The target is an ABM domain-containing protein from Actinomycetes.

Target sequence: MSTERHIAIAQYRVKAGGEEKFKDVLRQHSATLRALGLITERPVEVFLGTERKLEGPFFVEIFEWAGGEEAVGLAHTHPQVTALWETIGELCEPRGGKPMFEFVGVAPLSLS

Starting minibinder: SFFSEDLRGLSIRELWRAYRRIARELRERYERAARGDPGARRALAREVRRLTDRFFDYLNEYYRRRQQ

Predicted structure:
């Protein structure tokens, strides 16, 4: 697993009214991860989304960890990264029994 | 060290502050390991991941209990 690609799908339940500040924080987040060499050259993608039966801003951020599990662990050791995650947490809220933010790791799967 | 502390009594801001302090200490250990045995670097990264997974589990539970 450490040699497989690790793409993060981050889901954020953002408090109403905090969308513009949250976008600014996400810009800092991707820039910081890239400057630290923690993500690959894969473009970081950001989506505004919806959740069934839930109201409120919902964002999805997709990026690829450089070096898989090791990069995930390393990110947690950088104070500038964890400070951004704290700020993200302040802008987010639990919603519908789900946590304020979630990180799901995926790898490409060939279906040929 | 991180999980030797009683987290139940911390405010959410105190919890994040403690986490950031631990993160800096782990970074220093990681940098030292990188200069030594290559296997030690990988083992430390796994240890960091396990500790941080437990932190996020605690954080999610903290918020889950306070949704009402």
């Amino acid at each position: 697993m450490s040699t497989e690609r690790h793409i993060a799908i981050a889901q954020y339940r953002v408090k109403a009214g905090g969308e513009e500040k949250f976008k600014d924080v996400l810009r800092q987040h991707s820039a910081t991860l890239r400057a630290l060499g923690l993500i690959t050259e894969r473009p970081v993608e950001v989506f505004l989304g919806t959740e069934r039966k839930l109201e409120g801003p919902f964002f999805v951020e997709i990026f690829e960890w450089a070096g898989g599990e090791e990069a995930v662990g390393l990110a947690h050791t950088h104070p500038q990264v964890t400070a951004l995650w704290e700020t993200i947490g302040e802008l987010c809220e639990p919603r519908g029994g789900k946590p304020m933010f979630e990180f799901v790791g995926v790898a490409p799967l060939s279906l040929s | 060290s991180f999980f030797s502390e009683d987290l139940r009594g911390l405010s959410i801001r105190e919890l994040w502050r403690a986490y950031r302090r631990i993160a800096r200490e782990l970074r220093e250990r990681y940098e030292r390991a990188a200069r030594g045995d290559p296997g030690a670097r990988r083992a430390l990264a796994r240890e960091v991941r396990r500790l941080t997974d437990r932190f996020f589990d605690y954080l999610n539970e903290y918020y889950r209990r306070r949704q009402q």

All the structures and binding effects here come from computation, not from measurement.

## Leucine at 19

Is the binder predicted to be weaker or stronger with Y19L? Weaker. Y19, on the binder's first helix, hydrogen-bonds to target H76 and rests against T82. Leucine lacks both the ring and the hydroxyl, and either loss could matter. The mutant has no reliable pose, so the starting design remains the running best.

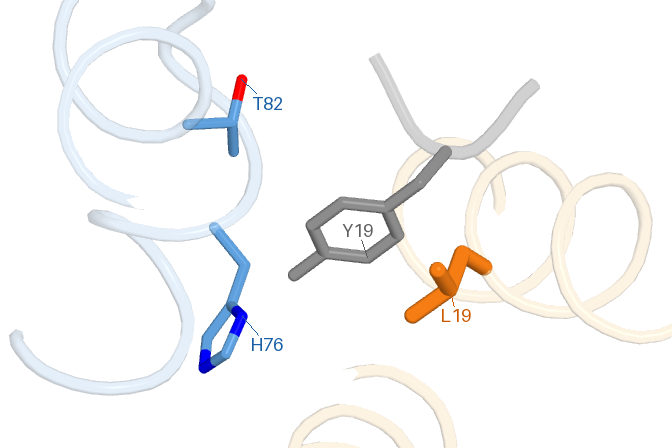
Y19L beside target H76 and T82, with the old side chain gray, the new one orange and target residues blue. In every panel, a dashed line is a polar contact in that particular model; the text goes by what most predictions agree on, which may be fewer bonds.

## Valine at 67

Would Q67V help or hurt the modelled interaction? Neither, really. At the end of the binder's second helix, glutamine grazes target P94, while valine packs against it. Nonpolar valine suits a proline ring, but the closer fit brings no clear gain and is not kept.

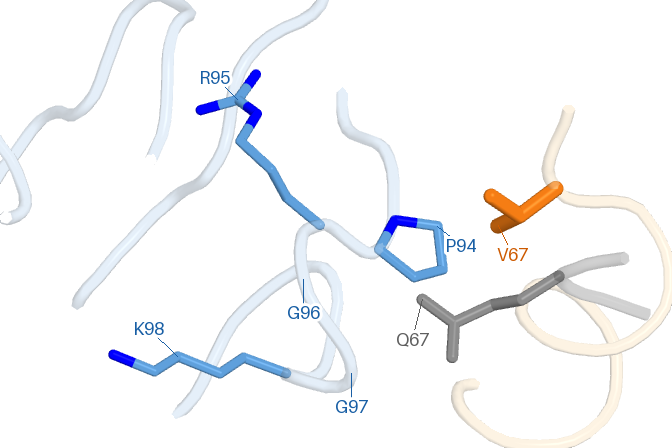
Q67V near target P94 through K98.

## Positions 26 and 59

Is the computed effect of L26H with L59T enhancing, neutral or detrimental? Neutral. Binder position 26 brushes target T77 either way. The shorter threonine at 59 loosens leucine's packing on target M100, and binder V48 loses target G73. These contacts seem dispensable here, and the running best stands.

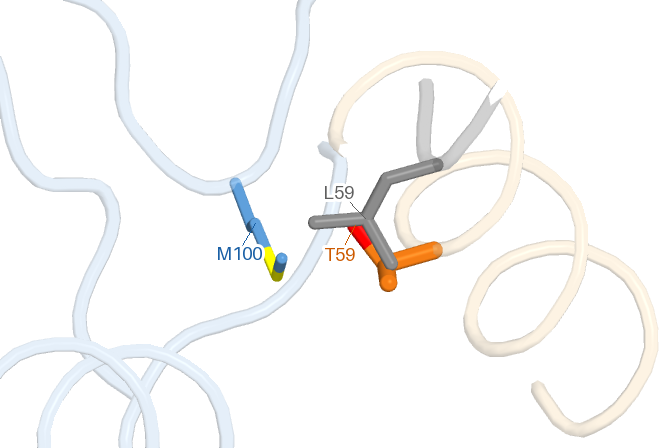
L59T beside target M100.

## Positions 56 and 60

Are F56N and N60K together predicted to strengthen or weaken binding? To weaken it, leaving no dependable pose. On the binder's second helix, F56 lies against target W85 and F101, and N60 against P99. Small, polar asparagine is probably a poor partner for those aromatic rings, though the lysine may share the blame.

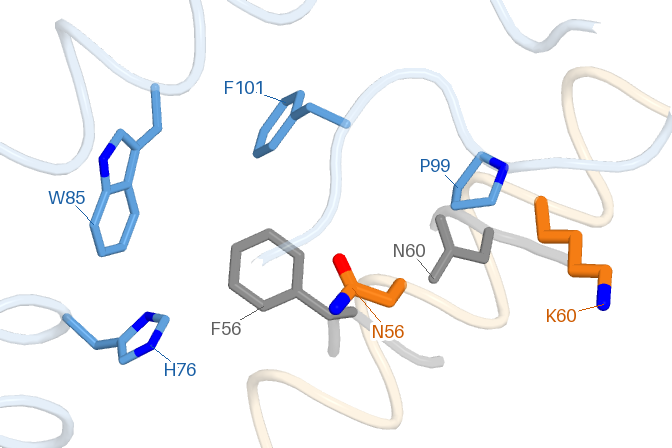
F56N and N60K with target H76, W85, P99 and F101.

## Positions 16, 24, 41 and 42

Is predicted binding weaker or stronger with W16A, R24Y, R41I and R42K? Weaker, and the binder's placement becomes uncertain. Alanine removes the broad ring that binder W16 lays on target W85 and E86, and isoleucine cannot keep R41's salt bridge to target E70. Either loss could contribute. Binder R24 and R42 have no steady contacts to lose.

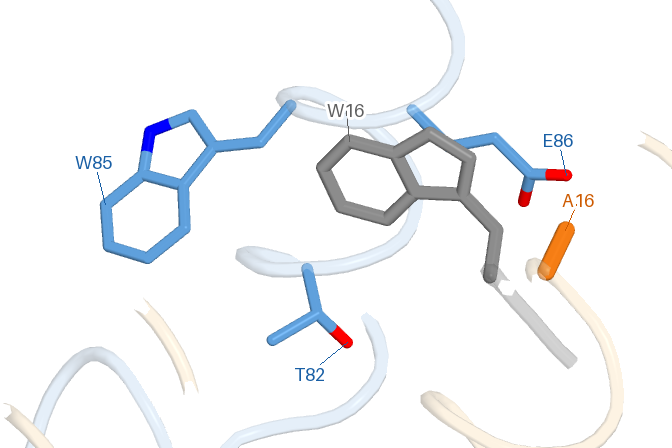
W16A near target T82, W85 and E86.

## Positions 27 and 67

Would R27S with Q67W help or hurt in the model? Hurt, and no trustworthy pose emerges. Binder R27 packs against target T77 and hydrogen-bonds to H78, a reach that serine probably cannot match. Tryptophan also adds bulk where Q67 only skims target P94, so the cause stays open.

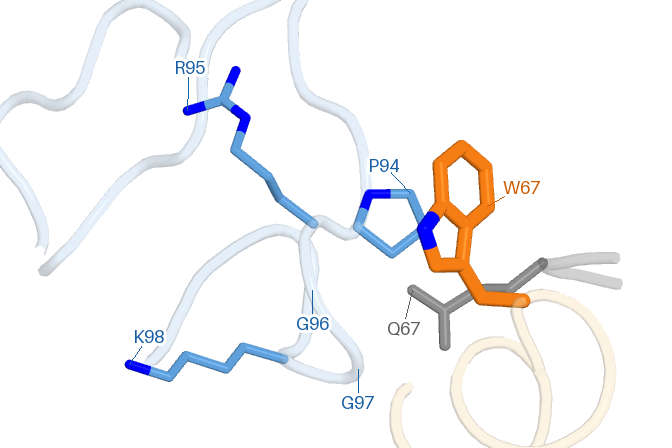
Q67W near target P94 through K98.

## Positions 27, 30, 42 and 56

Do R27I, Y30F, R42Q and F56N look enhancing, neutral or detrimental for predicted affinity? Detrimental, again without a settled pose. Isoleucine cannot make R27's hydrogen bond to target H78, and asparagine gives up F56's aromatic packing. Y30F keeps the ring that lies on target E70 and L74, while R42 has no lasting contact. Positions 27 and 56 are plausible suspects, though neither is tested alone.

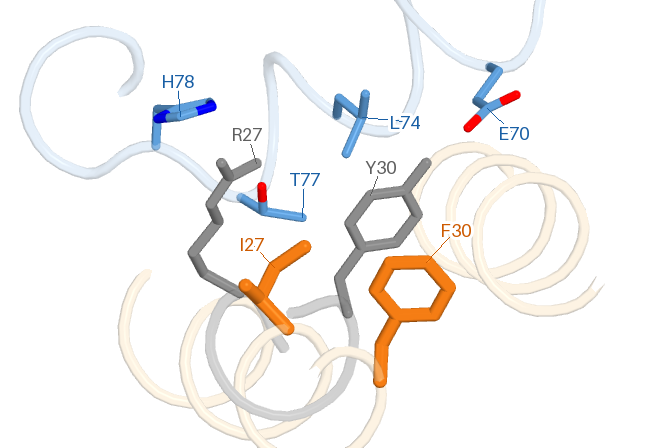
Y30F and R27I laid onto the earlier pose, with target E70, L74, T77 and H78.

## Positions 13, 45, 52 and 59

Is the R13Q, A45S, T52A and L59K mutant expected to strengthen or weaken binding? To weaken it, with its pose left in doubt. Binder R13 makes no steady contact and A45 only grazes target E70, but T52 packs on target H76 and L59 on M100. Trimming the threonine or putting a charge beside the greasy methionine could each be costly.

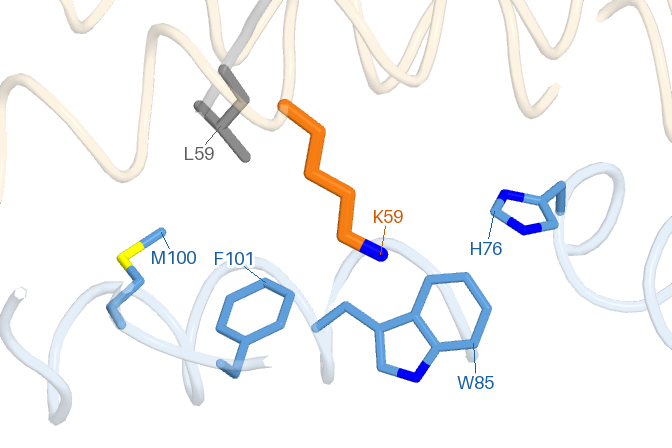
L59K laid onto the earlier pose, with target H76, W85, M100 and F101.

## Positions 23 and 49

Is the modelled binding weaker or stronger with A23Q and R49V? Much stronger, and this pair becomes the running best. Binder A23 only brushes target H76 and T77, whereas the longer glutamine packs on T77. Valine gives up R49's salt bridge to target E69 and its packing on E69 and V72, and just touches G73. Binder Y19 also loses its hydrogen bond to target H76. With so much lost, the contacts do not explain a gain this large.

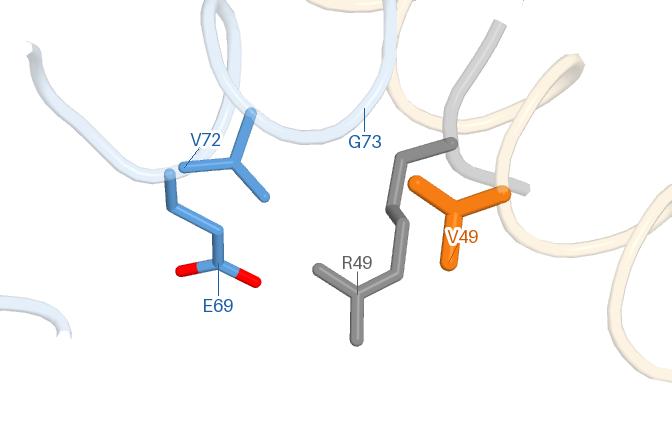
R49V beside target E69, V72 and G73.

## Serine at 19

Would Y19S help or hurt the predicted interaction? Hurt, badly. In the running best, binder Y19 still packs on target T82. Serine offers a hydroxyl without the ring's reach or surface, and the model can no longer place the binder reliably. Size appears to matter here.

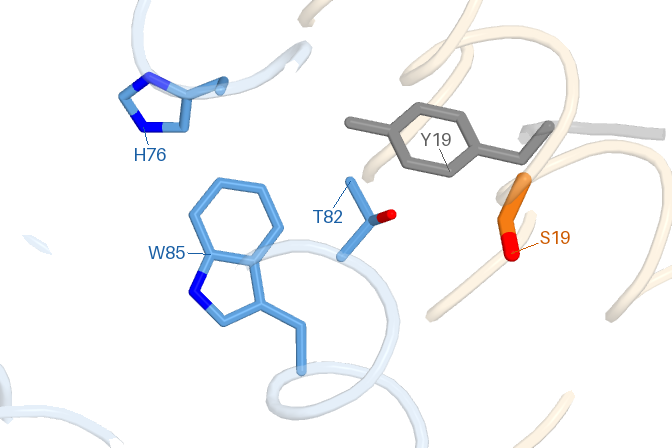
Y19S laid onto the earlier pose, with target H76, T82 and W85.

## Positions 19 and 20

Are Y19R and R20Q together enhancing, neutral or detrimental in the calculation? Strongly detrimental. The salt bridge to target E86 passes from binder position 20 to 19, tyrosine's packing on T82 goes, and Q20 holds no steady contact. Binder V48 loses target T77, while binder Q23, Y30 and F56 gain contacts with target T82, G73 and H76, respectively. Keeping a salt bridge to E86 is evidently not enough.

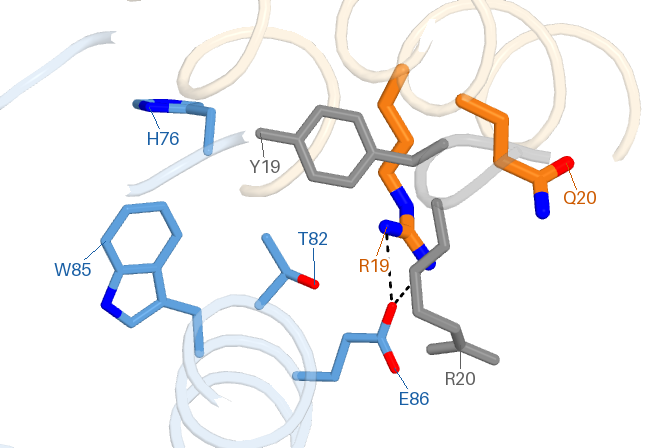
Y19R and R20Q with target H76, T82, W85 and E86.

## Leucine at 45

Is A45L predicted to strengthen or weaken binding? To strengthen it, so it joins the running best. On the binder's second helix, alanine packs only on target E70, while leucine reaches G73 too. Glycine has no side chain, so leucine probably fills the space it leaves. Binder V48 gains packing on target H76, although binder Q23 slips off T77.

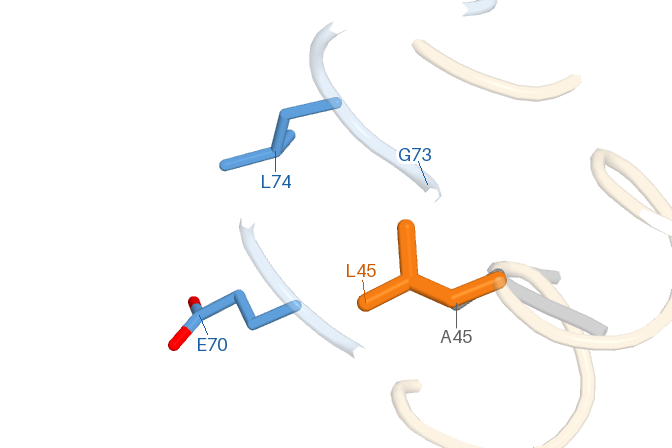
A45L against target E70, G73 and L74.

## Positions 8 and 63

Is the binder expected to be weaker or stronger with R8F and Y63L? Stronger, and both are carried forward. Position 8, in a binder loop, makes no steady contact either way. Binder Y63 packs on target G89, P94 and M100, and leucine keeps only P94.

Meanwhile, binder W16 moves from target W85 to G89 and E90, and Y19 gains a hydrogen bond to the backbone of target T82. Binder R20 loses its packing on T82, and Y30 its hydrogen bond to target E70. The smaller leucine may let the binder resettle, but neither mutation can be credited alone.

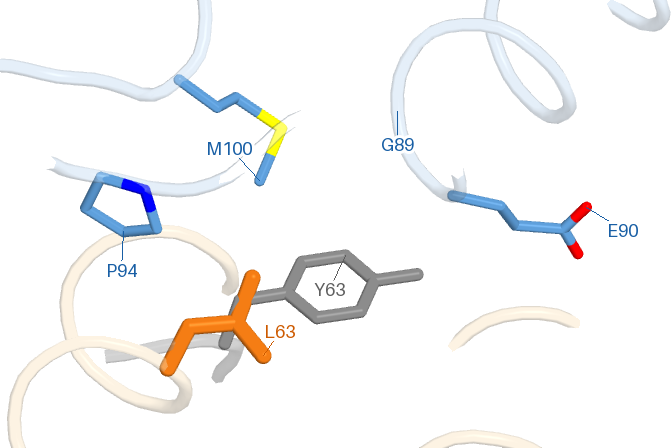
Y63L with target G89, E90, P94 and M100.

## Phenylalanine at 19

Would Y19F help or hurt computed binding? Hurt, by a lot, so the running best stays. Binder Y19 packs on target T82 and E86 and hydrogen-bonds to T82's backbone, whereas phenylalanine, lacking the hydroxyl, merely grazes T82. Binder W16 loses target G89 and E90, and R20 its packing on E86, though V48 gains target T77. In this setting, the hydroxyl seems to steady the first helix.

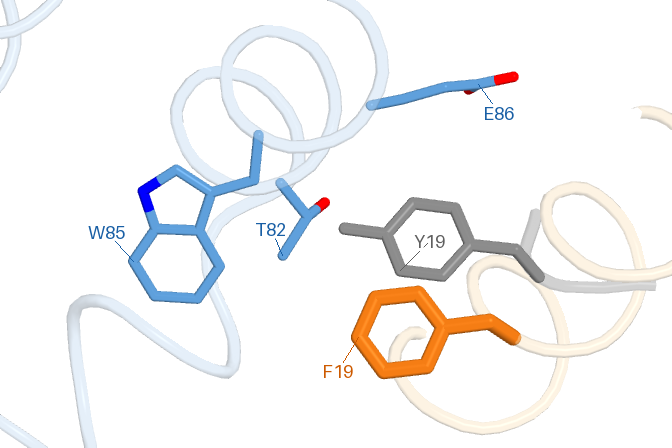
Y19F near target T82, W85 and E86.

## Positions 20, 56, 60 and 64

Is the predicted effect of R20P, F56V, N60D and R64L enhancing, neutral or detrimental? Severely detrimental, with no convincing pose. Proline removes binder R20's salt bridge to target E86 and may distort the helix. Valine shrinks the side chain facing target F101, and aspartate cannot donate a hydrogen bond to target M100's backbone as N60 can. Binder R64 only skims target P94. The damage cannot be pinned on one change.

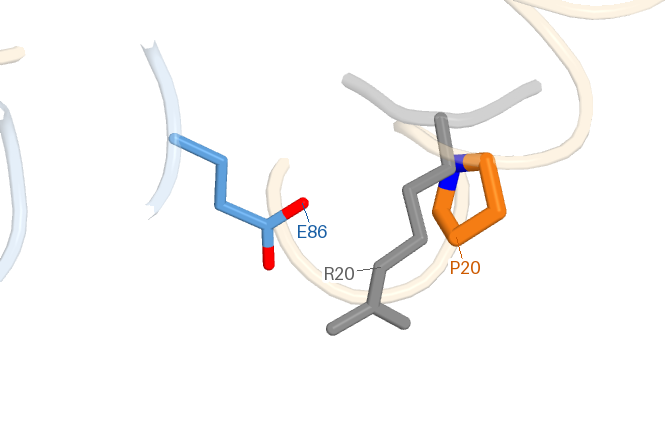
R20P laid onto the earlier pose, beside target E86.

## Positions 7 and 54

Are L7H and R54E predicted to strengthen or weaken binding? Neither. Binder position 7, in a loop, and 54, on the second helix, have no steady target contact before or after, which may be why even a charge reversal is tolerated. The running best is unchanged.

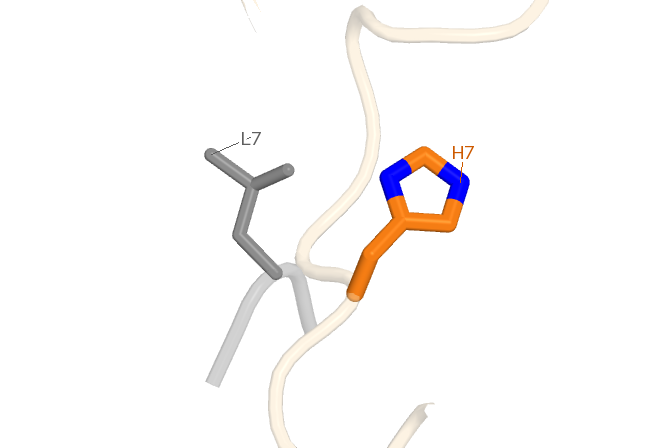
L7H, with the old binder laid onto the new pose and no target residue near enough to draw.

## Positions 19, 26, 48 and 50

Is predicted binding weaker or stronger with Y19F, L26Y, V48A and R50A? Stronger, and all four enter the running best. Binder F19 again gives up tyrosine's hydrogen bond and packing, only brushing target T82. Binder Y26 newly grazes target T77, A48 trades valine's packing on H76 for light touches on H76 and T77, and position 50 stays out of contact.

This time binder R20, while losing its packing on target E86, gains hydrogen bonds to T82 and the backbone of P79. Binder W16 returns from target G89 and E90 to W85. These shifts may offset the missing hydroxyl. Y19F is very costly alone, so its effect appears to depend on the mutations around it.

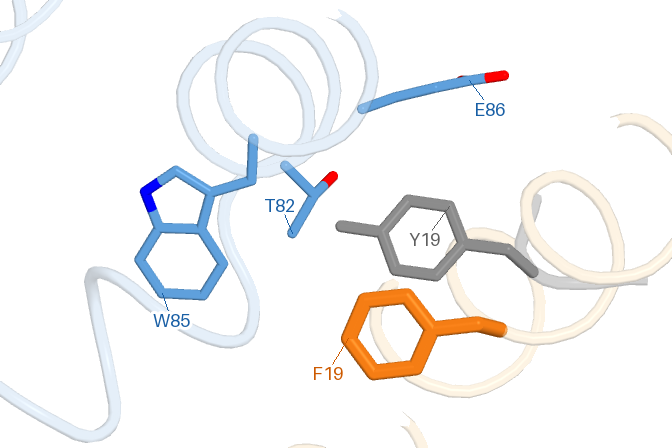
Y19F with target T82, W85 and E86.

## What this target wants

The overall best design carries R8F, Y19F, A23Q, L26Y, L45 from A45L, V48A, R49V, R50A and Y63L. It has a confidently modelled interface and is predicted to bind far better than the start.

Final sequence: SFFSEDLFGLSIRELWRAFRRIQREYRERYERAARGDPGARRALLREAVALTDRFFDYLNEYLRRRQQ

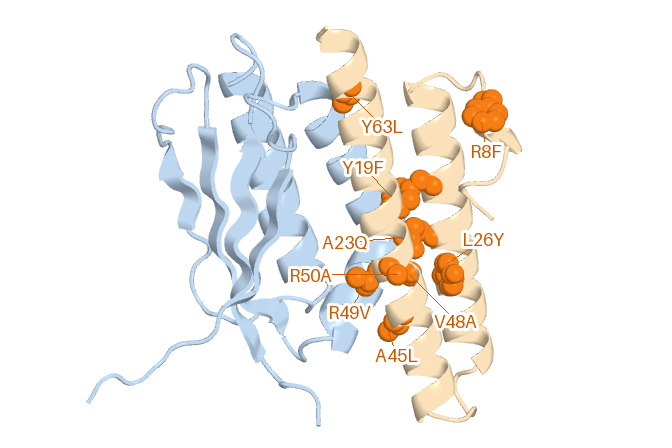
The final complex, target pale blue and binder pale orange, with side chains that differ from the start as orange spheres.

On the binder's first helix, the predictions favor a large aromatic at 16 against target W85 and E86, and arginine at 20 to pair with E86 and hydrogen-bond to T82 and P79. Long polar side chains at 23 and 27 meet target T77, and tyrosine at 30 meets E70 and L74. Position 19 fares best with an aromatic ring, and tyrosine is the safer choice unless other positions change too.

On the second helix, they favor leucine at 45 over target G73, the clearest gain from a single mutation. Valine at 49 and threonine at 52 sit against target H76, and arginine at 46 pairs with E69. Phenylalanine at 56 meets target F101 and F103, leucines at 59 and 63 cover M100, and N60 and Q67 hydrogen-bond to the backbone of M100 and P94.

The predictions argue against leucine or serine at 19. They also discourage stripping the rings from 16 and 56 or replacing the arginines at 20 and 27, although that evidence comes only from combined mutations.